User: The target is the RanBD1 domain of the brefeldin A resistance protein from Schizosaccharomyces pombe, and the starting design is an 87-residue minibinder.

Target sequence: TKSTMHQLSDSEIITGEEEEESIFSVRARLYVVADEKKTWKERGQGILKVNVPKQRGSGSGRLLMRNDAVHRVIMNVPLFQGMSKKSLQIASASSGGSANYLKIFVIENGKSVLYAVRVKDNSLAEQLRNHVLEAIPKGGR

Starting binder sequence: SKFEIKIEEGFAQETKDDYAILLFAKDKDDKDVALFFDVKKSTNLGEVRANGEDLKVKAKKNGDKLDVEVEDKDGDTSSKEIKVNEQ

Co-folded model of the target and the binder:
């Protein structure tokens, strides 16, 4: 006899976002640099969120992205004090094309990582960049 | 040296065993270079590969700052004191 798998609803899943507010959300396709060959590898697609703590001063913001299929976390990047605007670079896939990518130089799980986030158009890429900058704790000289 | 860099700014996070370091620098042609690497706290040493070249890196904590040095294969160095936060 074969049992039917129970499908969990969104209300039954603890996401770890319960004390966070999303100040921006955008559908995106995520790429990461694959090792020393500097080859871009697609990690998945879904909704990328720029989250900040609901309680002011209770922590740092973060970039969080889950894939569409099983809602697995494919990017979870804390935004730390002293991150440079140079960590967030608007880019295009080709010369003369739409600048609809955001390259992100970050530290994730104690490792430096380079991501590229593809969004629908330049306006969304610019909005994403601006909200990420807004979520970075101010500091550094 | 042809690679010669000048560190402009950086940031680090201190973990249990390491410093995770992100540096933004200029090369000899005034082009932007980003370097990201780890340094072991036990030795204050690390390495990073950039543009096909292995660079020696050093970092030593000095109060709430981190003194970081990058040395290319020809022995040319660049140093900067940067902010370090604990994990």

How does this design sit on the target?

Expert: It has no position that can be trusted, so there is no interface to describe yet. Every structure here, and every gain, loss or lack of change, is computed rather than measured. Each variant is made from and compared with the current lead, meaning the best design so far.

User: What does asparagine in place of Phe11, in the binder's first strand, do?

Expert: It is predicted to be neutral, leaving the design as poor as before. Neither the aromatic ring nor the small polar amide gives a reliable placement, so the starting design remains the current lead.

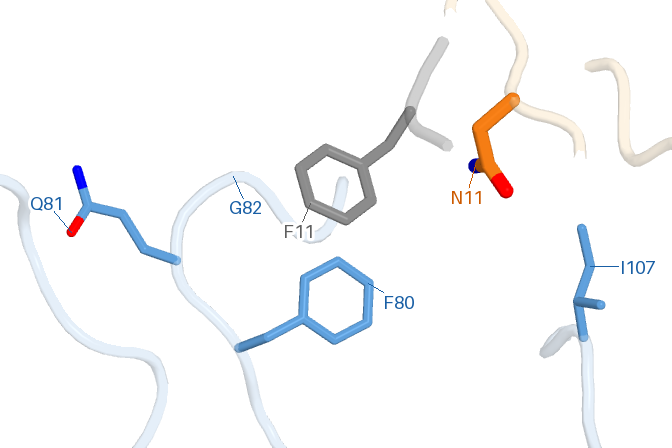
Asparagine (orange) in place of binder Phe11 (gray), with target Phe80, Gln81, Gly82 and Ile107 in blue. Here and below, any dashes link polar atoms that lie close in one sampled model; the discussion ignores those that don't recur across predictions.

User: And tyrosine in place of Ala20, in the second strand?

Expert: Again the predicted effect is neutral, and the substitution is dropped. The side chain is much larger, but the binder still has no settled position, so there are no contacts to interpret.

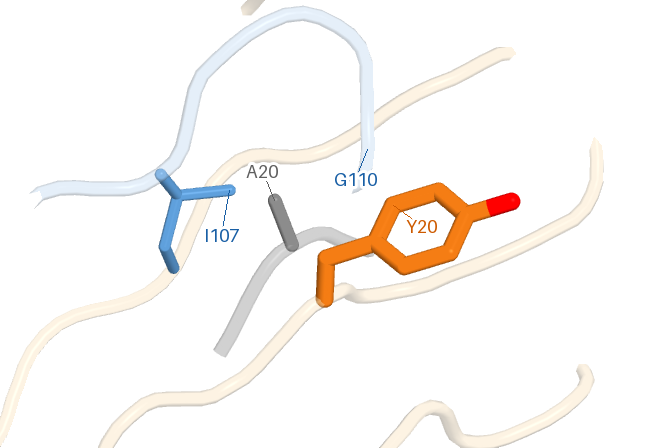
Tyrosine in place of binder Ala20, with target Ile107 and Gly110.

User: What about phenylalanine in place of Lys83, in the seventh strand?

Expert: This is predicted to be very helpful, and the variant becomes the current lead. The binder now takes a definite position, with its Phe83 against target Gln81, Gly82 and Gly140. Glycines leave backbone exposed for a flat ring to lie on. Removing the lysine could also matter, since its positive charge may be unwelcome near target Arg141.

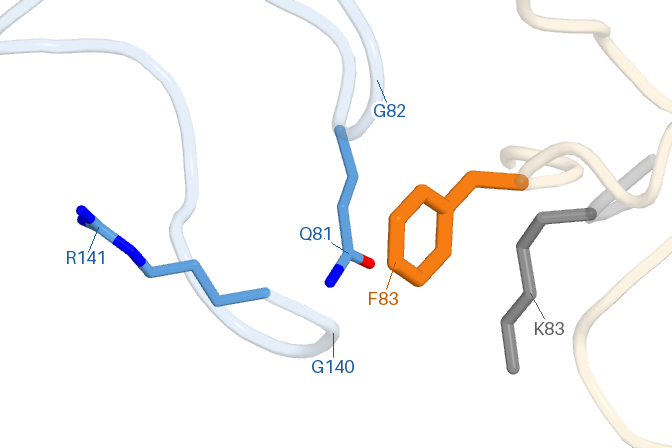
Phenylalanine in place of binder Lys83, with target Gln81, Gly82, Gly140 and Arg141.

User: How does leucine in place of Phe83 compare?

Expert: Leucine is predicted to be harmful, so phenylalanine stays. It keeps the contact with target Gln81 but loses both glycines. Elsewhere, binder Ala20 gains contact with target Ile107, and binder Leu22 with target Val106. The branched side chain may fit this spot less well than the ring, although that does not show that a ring is required.

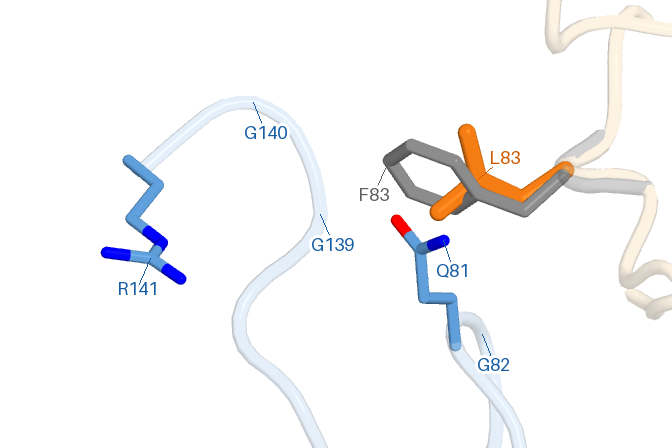
Leucine in place of binder Phe83, with target Gln81, Gly82 and Gly139 to Arg141.

User: Suppose a variant has leucine in place of Thr15, leucine in place of Ile21 and isoleucine in place of Phe24.

Expert: Together they are predicted to be very harmful, and none is kept. The binder no longer docks reliably. In the current lead, its loop residue Thr15 only grazes target Gly110, and its second-strand Ile21 grazes target Ile107. Phe24, on that same strand, rests against target Lys86, Ser87 and Phe105. Losing this ring is a plausible cause, but the three substitutions cannot be separated.

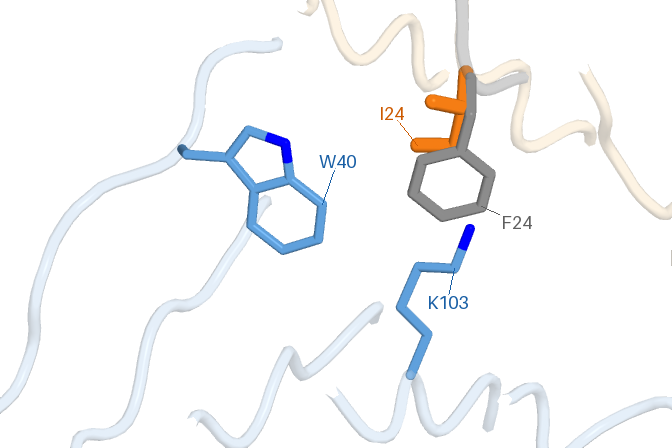
Isoleucine in place of binder Phe24, with the old binder overlaid on the new pose and target Trp40 and Lys103 drawn.

User: What happens with tyrosine in place of Glu8, in the first strand?

Expert: The prediction is that it is very harmful, so Glu8 is retained. The glutamate forms a salt bridge with Lys86 in a target helix, whereas with tyrosine the binder's whole placement becomes uncertain. An uncharged ring cannot replace that charge pair, which suggests the bridge helps hold the binder in position.

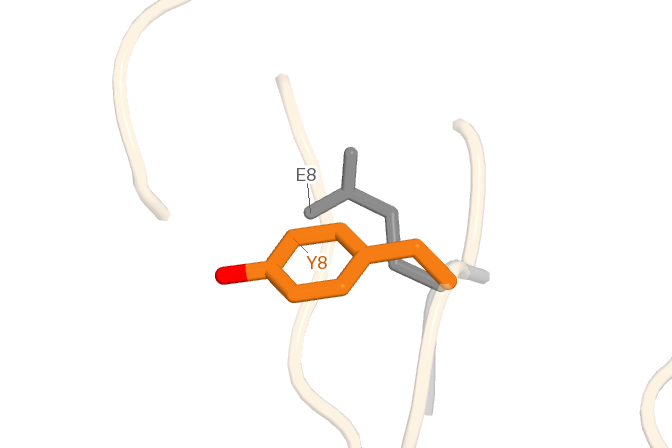
Tyrosine in place of binder Glu8, with the old binder overlaid on the new pose and no target residue near enough to draw.

User: And methionine in place of Ile21?

Expert: It is predicted to be harmless but no improvement, so the current lead stands. Either hydrophobic side chain only brushes target Ile107, which may be why the exchange matters little. Binder Ala20, Leu22 and Ala34 pick up contacts with target Ile107, Val106 and Phe105 respectively, while binder Phe36 loses target Ile107.

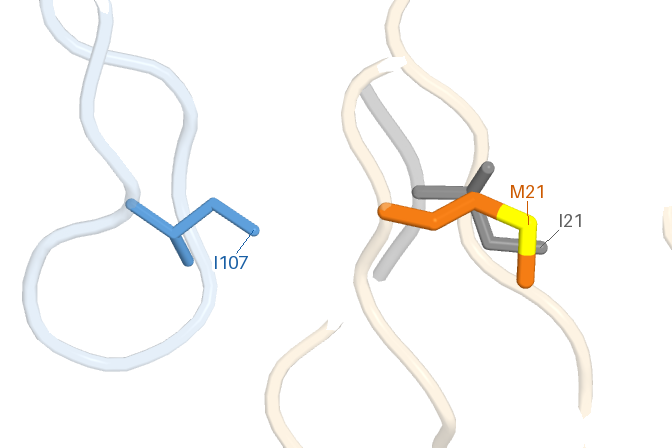
Methionine in place of binder Ile21, with target Ile107.

User: Next door, what does isoleucine in place of Leu22 do?

Expert: That substitution is predicted to be helpful and is carried forward. Leucine touches target Phe105 and Ile107; isoleucine keeps both and adds Val106 and Ser112. Its neighbours adjust too: binder Ala20 moves from target Gly110 to Ile107, binder Ala34 and Phe36 meet target Phe105, and Phe36 leaves target Ile107 and Lys111. Isoleucine branches close to the backbone, which suits a strand, and its shape probably fits this largely hydrophobic patch more closely.

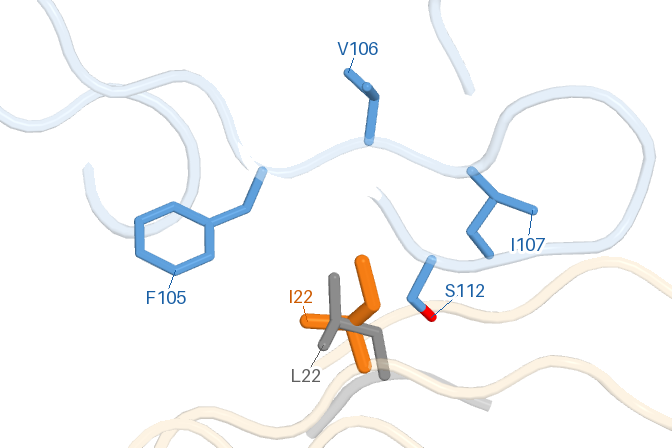
Isoleucine in place of binder Leu22, with target Phe105, Val106, Ile107 and Ser112.

User: What about tyrosine in place of Asn85, in the seventh strand?

Expert: The predicted effect is harmful, and Asn85 stays. Asparagine lies against target Phe80 and hydrogen bonds to the backbone of target Gln81. Tyrosine does both and also packs against Gln81.

The binder's first strand changes partners, however. Its Glu9 gains a salt bridge to target Lys86, its Phe11 trades target Phe80 and Gly82 for Ser84 and Ser87, and its Gln13 loses a hydrogen bond to the backbone of target Gly110. The ring may be too bulky here, though the contacts show no clear cause.

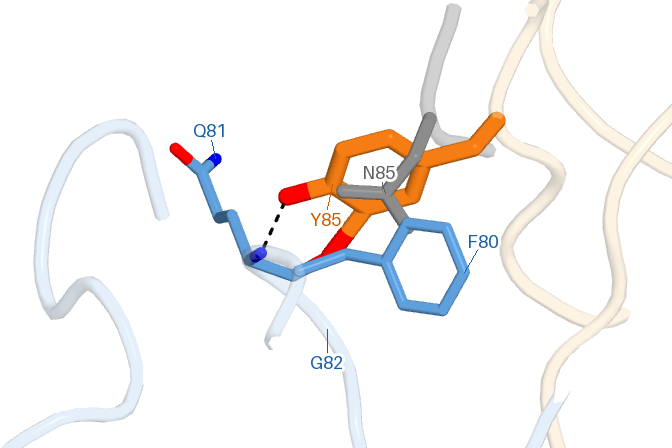
Tyrosine in place of binder Asn85, with target Phe80, Gln81 and Gly82.

User: And aspartate in place of Asn85?

Expert: Aspartate is predicted to be harmless, with no advantage, and is not adopted. It still touches target Phe80 but gives up the hydrogen bond to Gln81. The binder's first strand shifts much as it does with tyrosine, including the new Glu9 salt bridge and the lost Gln13 hydrogen bond. That shift alone is therefore unlikely to explain tyrosine's result, and compact size seems more important at position 85 than the hydrogen bond.

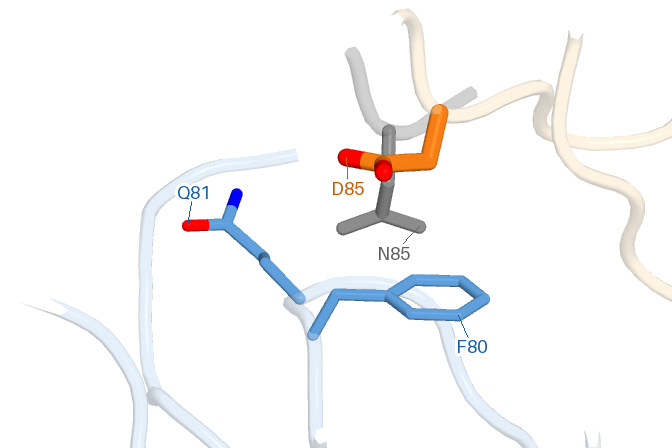
Aspartate in place of binder Asn85, with target Phe80 and Gln81.

User: How does a variant fare with threonine in place of Ile22, lysine in place of Phe36 and valine in place of Ile82?

Expert: This combination is predicted to be very harmful and is discarded. No dependable placement remains. In the current lead, binder Ile22 covers the patch around target Phe105 and Ile107, and third-strand Phe36 meets target Phe105, Ser112 and Leu114. Binder Ile82, in the seventh strand, has no consistent target contact. Putting polar and charged groups into hydrophobic packing is the likely problem, but no single substitution can be blamed.

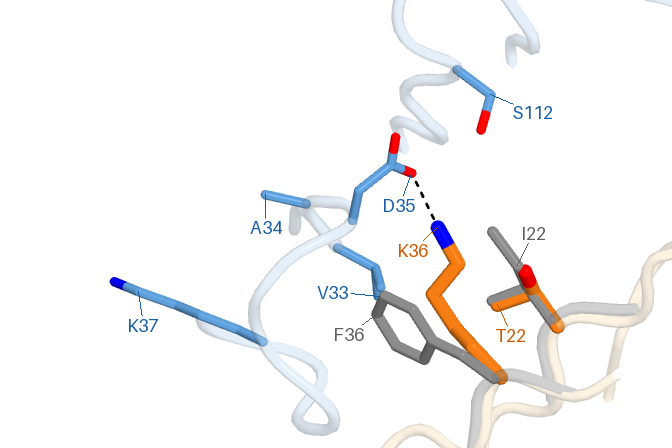
Lysine in place of binder Phe36 and threonine in place of Ile22, with the old binder overlaid on the new pose and target Val33, Ala34, Asp35, Lys37 and Ser112 drawn.

User: What does glutamate in place of Asp38, in the third strand, change?

Expert: Its predicted effect is neutral, so the current lead is unchanged. Aspartate skims target Gly110, and the longer glutamate also reaches Lys111 and Ser112, but only lightly. Binder Ala20 gains target Gly110 and binder Phe83 gains target Gly139, while binder Phe36 loses target Leu114 and binder Lys80 nears the similarly charged target Arg141. These small changes may cancel out.

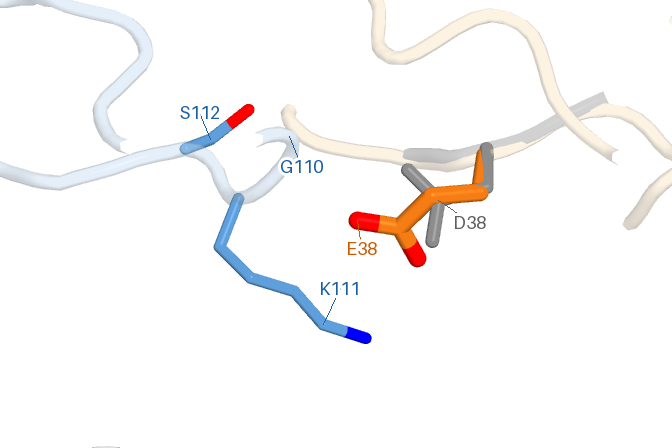
Glutamate in place of binder Asp38, with target Gly110, Lys111 and Ser112.

User: What about methionine in place of Phe36, lysine in place of Asp38 and lysine in place of Glu86?

Expert: The set is predicted to be helpful, and all three enter the current lead. Binder Met36 keeps the ring's contacts with target Phe105, Ser112 and Leu114 and adds Val113, perhaps because a flexible chain follows the target strand more easily. Binder Lys38 just skims target Gly110, as aspartate does, and binder position 86, in a loop, makes no lasting contact either way. The two lysines do make the binder less negative, so methionine cannot take the credit alone.

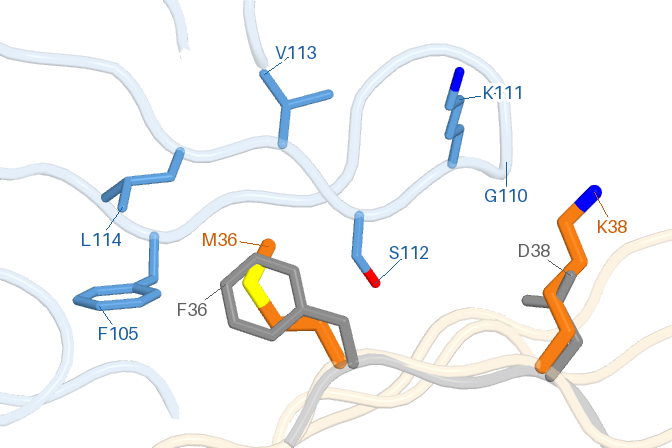
Methionine in place of binder Phe36 and lysine in place of Asp38, with target Phe105 and Gly110 to Leu114.

User: And alanine in place of Phe83?

Expert: Alanine is predicted to be harmless, though without a gain, so Phe83 remains. It keeps target Gln81 and loses Gly82, while binder Lys26 is no longer close to the like charge of target Lys86. The ring thus appears dispensable in this design, and its earlier benefit may owe much to removing lysine. The contacts do not explain why leucine is harmful when alanine is not, and the two are compared with different leads.

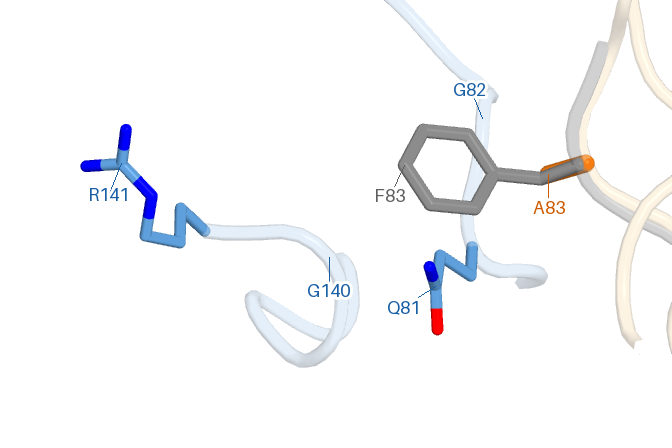
Alanine in place of binder Phe83, with target Gln81, Gly82, Gly140 and Arg141.

User: What does tyrosine in place of Ile21 do?

Expert: It is predicted to be harmful, and isoleucine is kept. Both residues make a backbone hydrogen bond to target Ser112, and the only new contact is between binder Phe83 and target Arg141. Neither observation accounts for the decline. Since methionine is tolerated in an earlier lead, the rigid, bulky ring may be harder to accommodate.

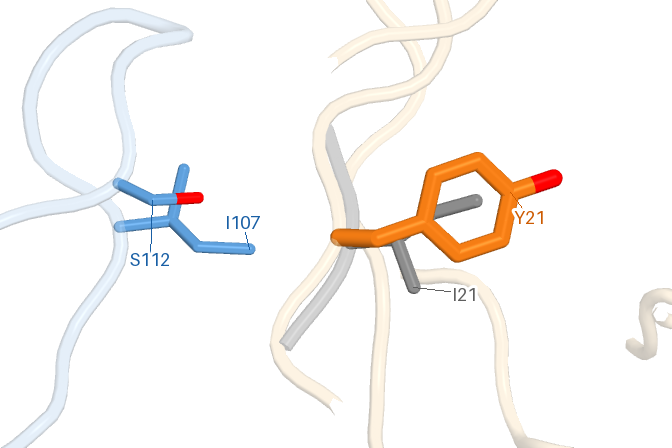
Tyrosine in place of binder Ile21, with target Ile107 and Ser112.

User: Which design comes out best overall?

Expert: The best is the current lead: SKFEIKIEEGFAQETKDDYAIILFAKDKDDKDVALMFKVKKSTNLGEVRANGEDLKVKAKKNGDKLDVEVEDKDGDTSSKEIFVNKQ

It carries isoleucine in place of Leu22, methionine in place of Phe36, lysine in place of Asp38, phenylalanine in place of Lys83 and lysine in place of Glu86. It ranks far above the starting design, and its interface is predicted with confidence.

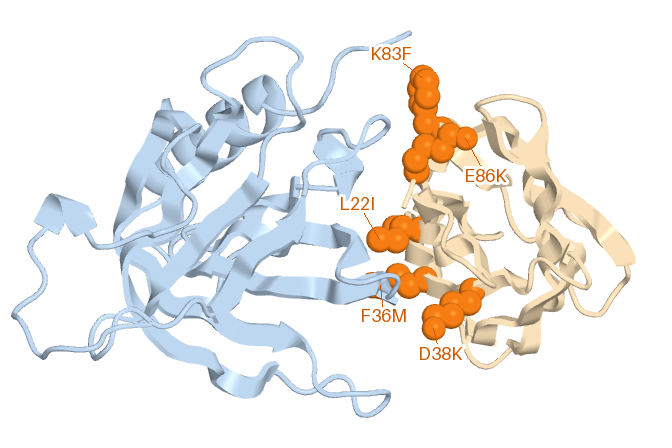
The whole final complex, with the target pale blue, the binder pale orange and the side chains that differ from the start as orange spheres.

User: So what does this target want from a binder?

Expert: The predictions favor a hydrophobic sheet face laid over target Phe105, Val106, Ile107 and Ser112 to Leu114. On the binder, that means isoleucine over leucine at 22, together with Phe24, a hydrophobic residue such as methionine at 36, and the small Ala20 and Ala34. Binder Phe11 and Gln13 both span target Phe80 and Ile107.

They also favor acidic side chains beside target Lys86, where binder Glu8 and Asp32 form salt bridges. Along the target loop from Phe80 to Gly82, they prefer a compact asparagine or aspartate at binder position 85, and phenylalanine at 83, where alanine also serves in the final design.

They argue against lysine or leucine at binder position 83 and tyrosine at 8, 21 or 85. Removing the Phe24 ring or putting polar or charged residues at 22 and 36 also looks risky, although that evidence comes only from combined substitutions.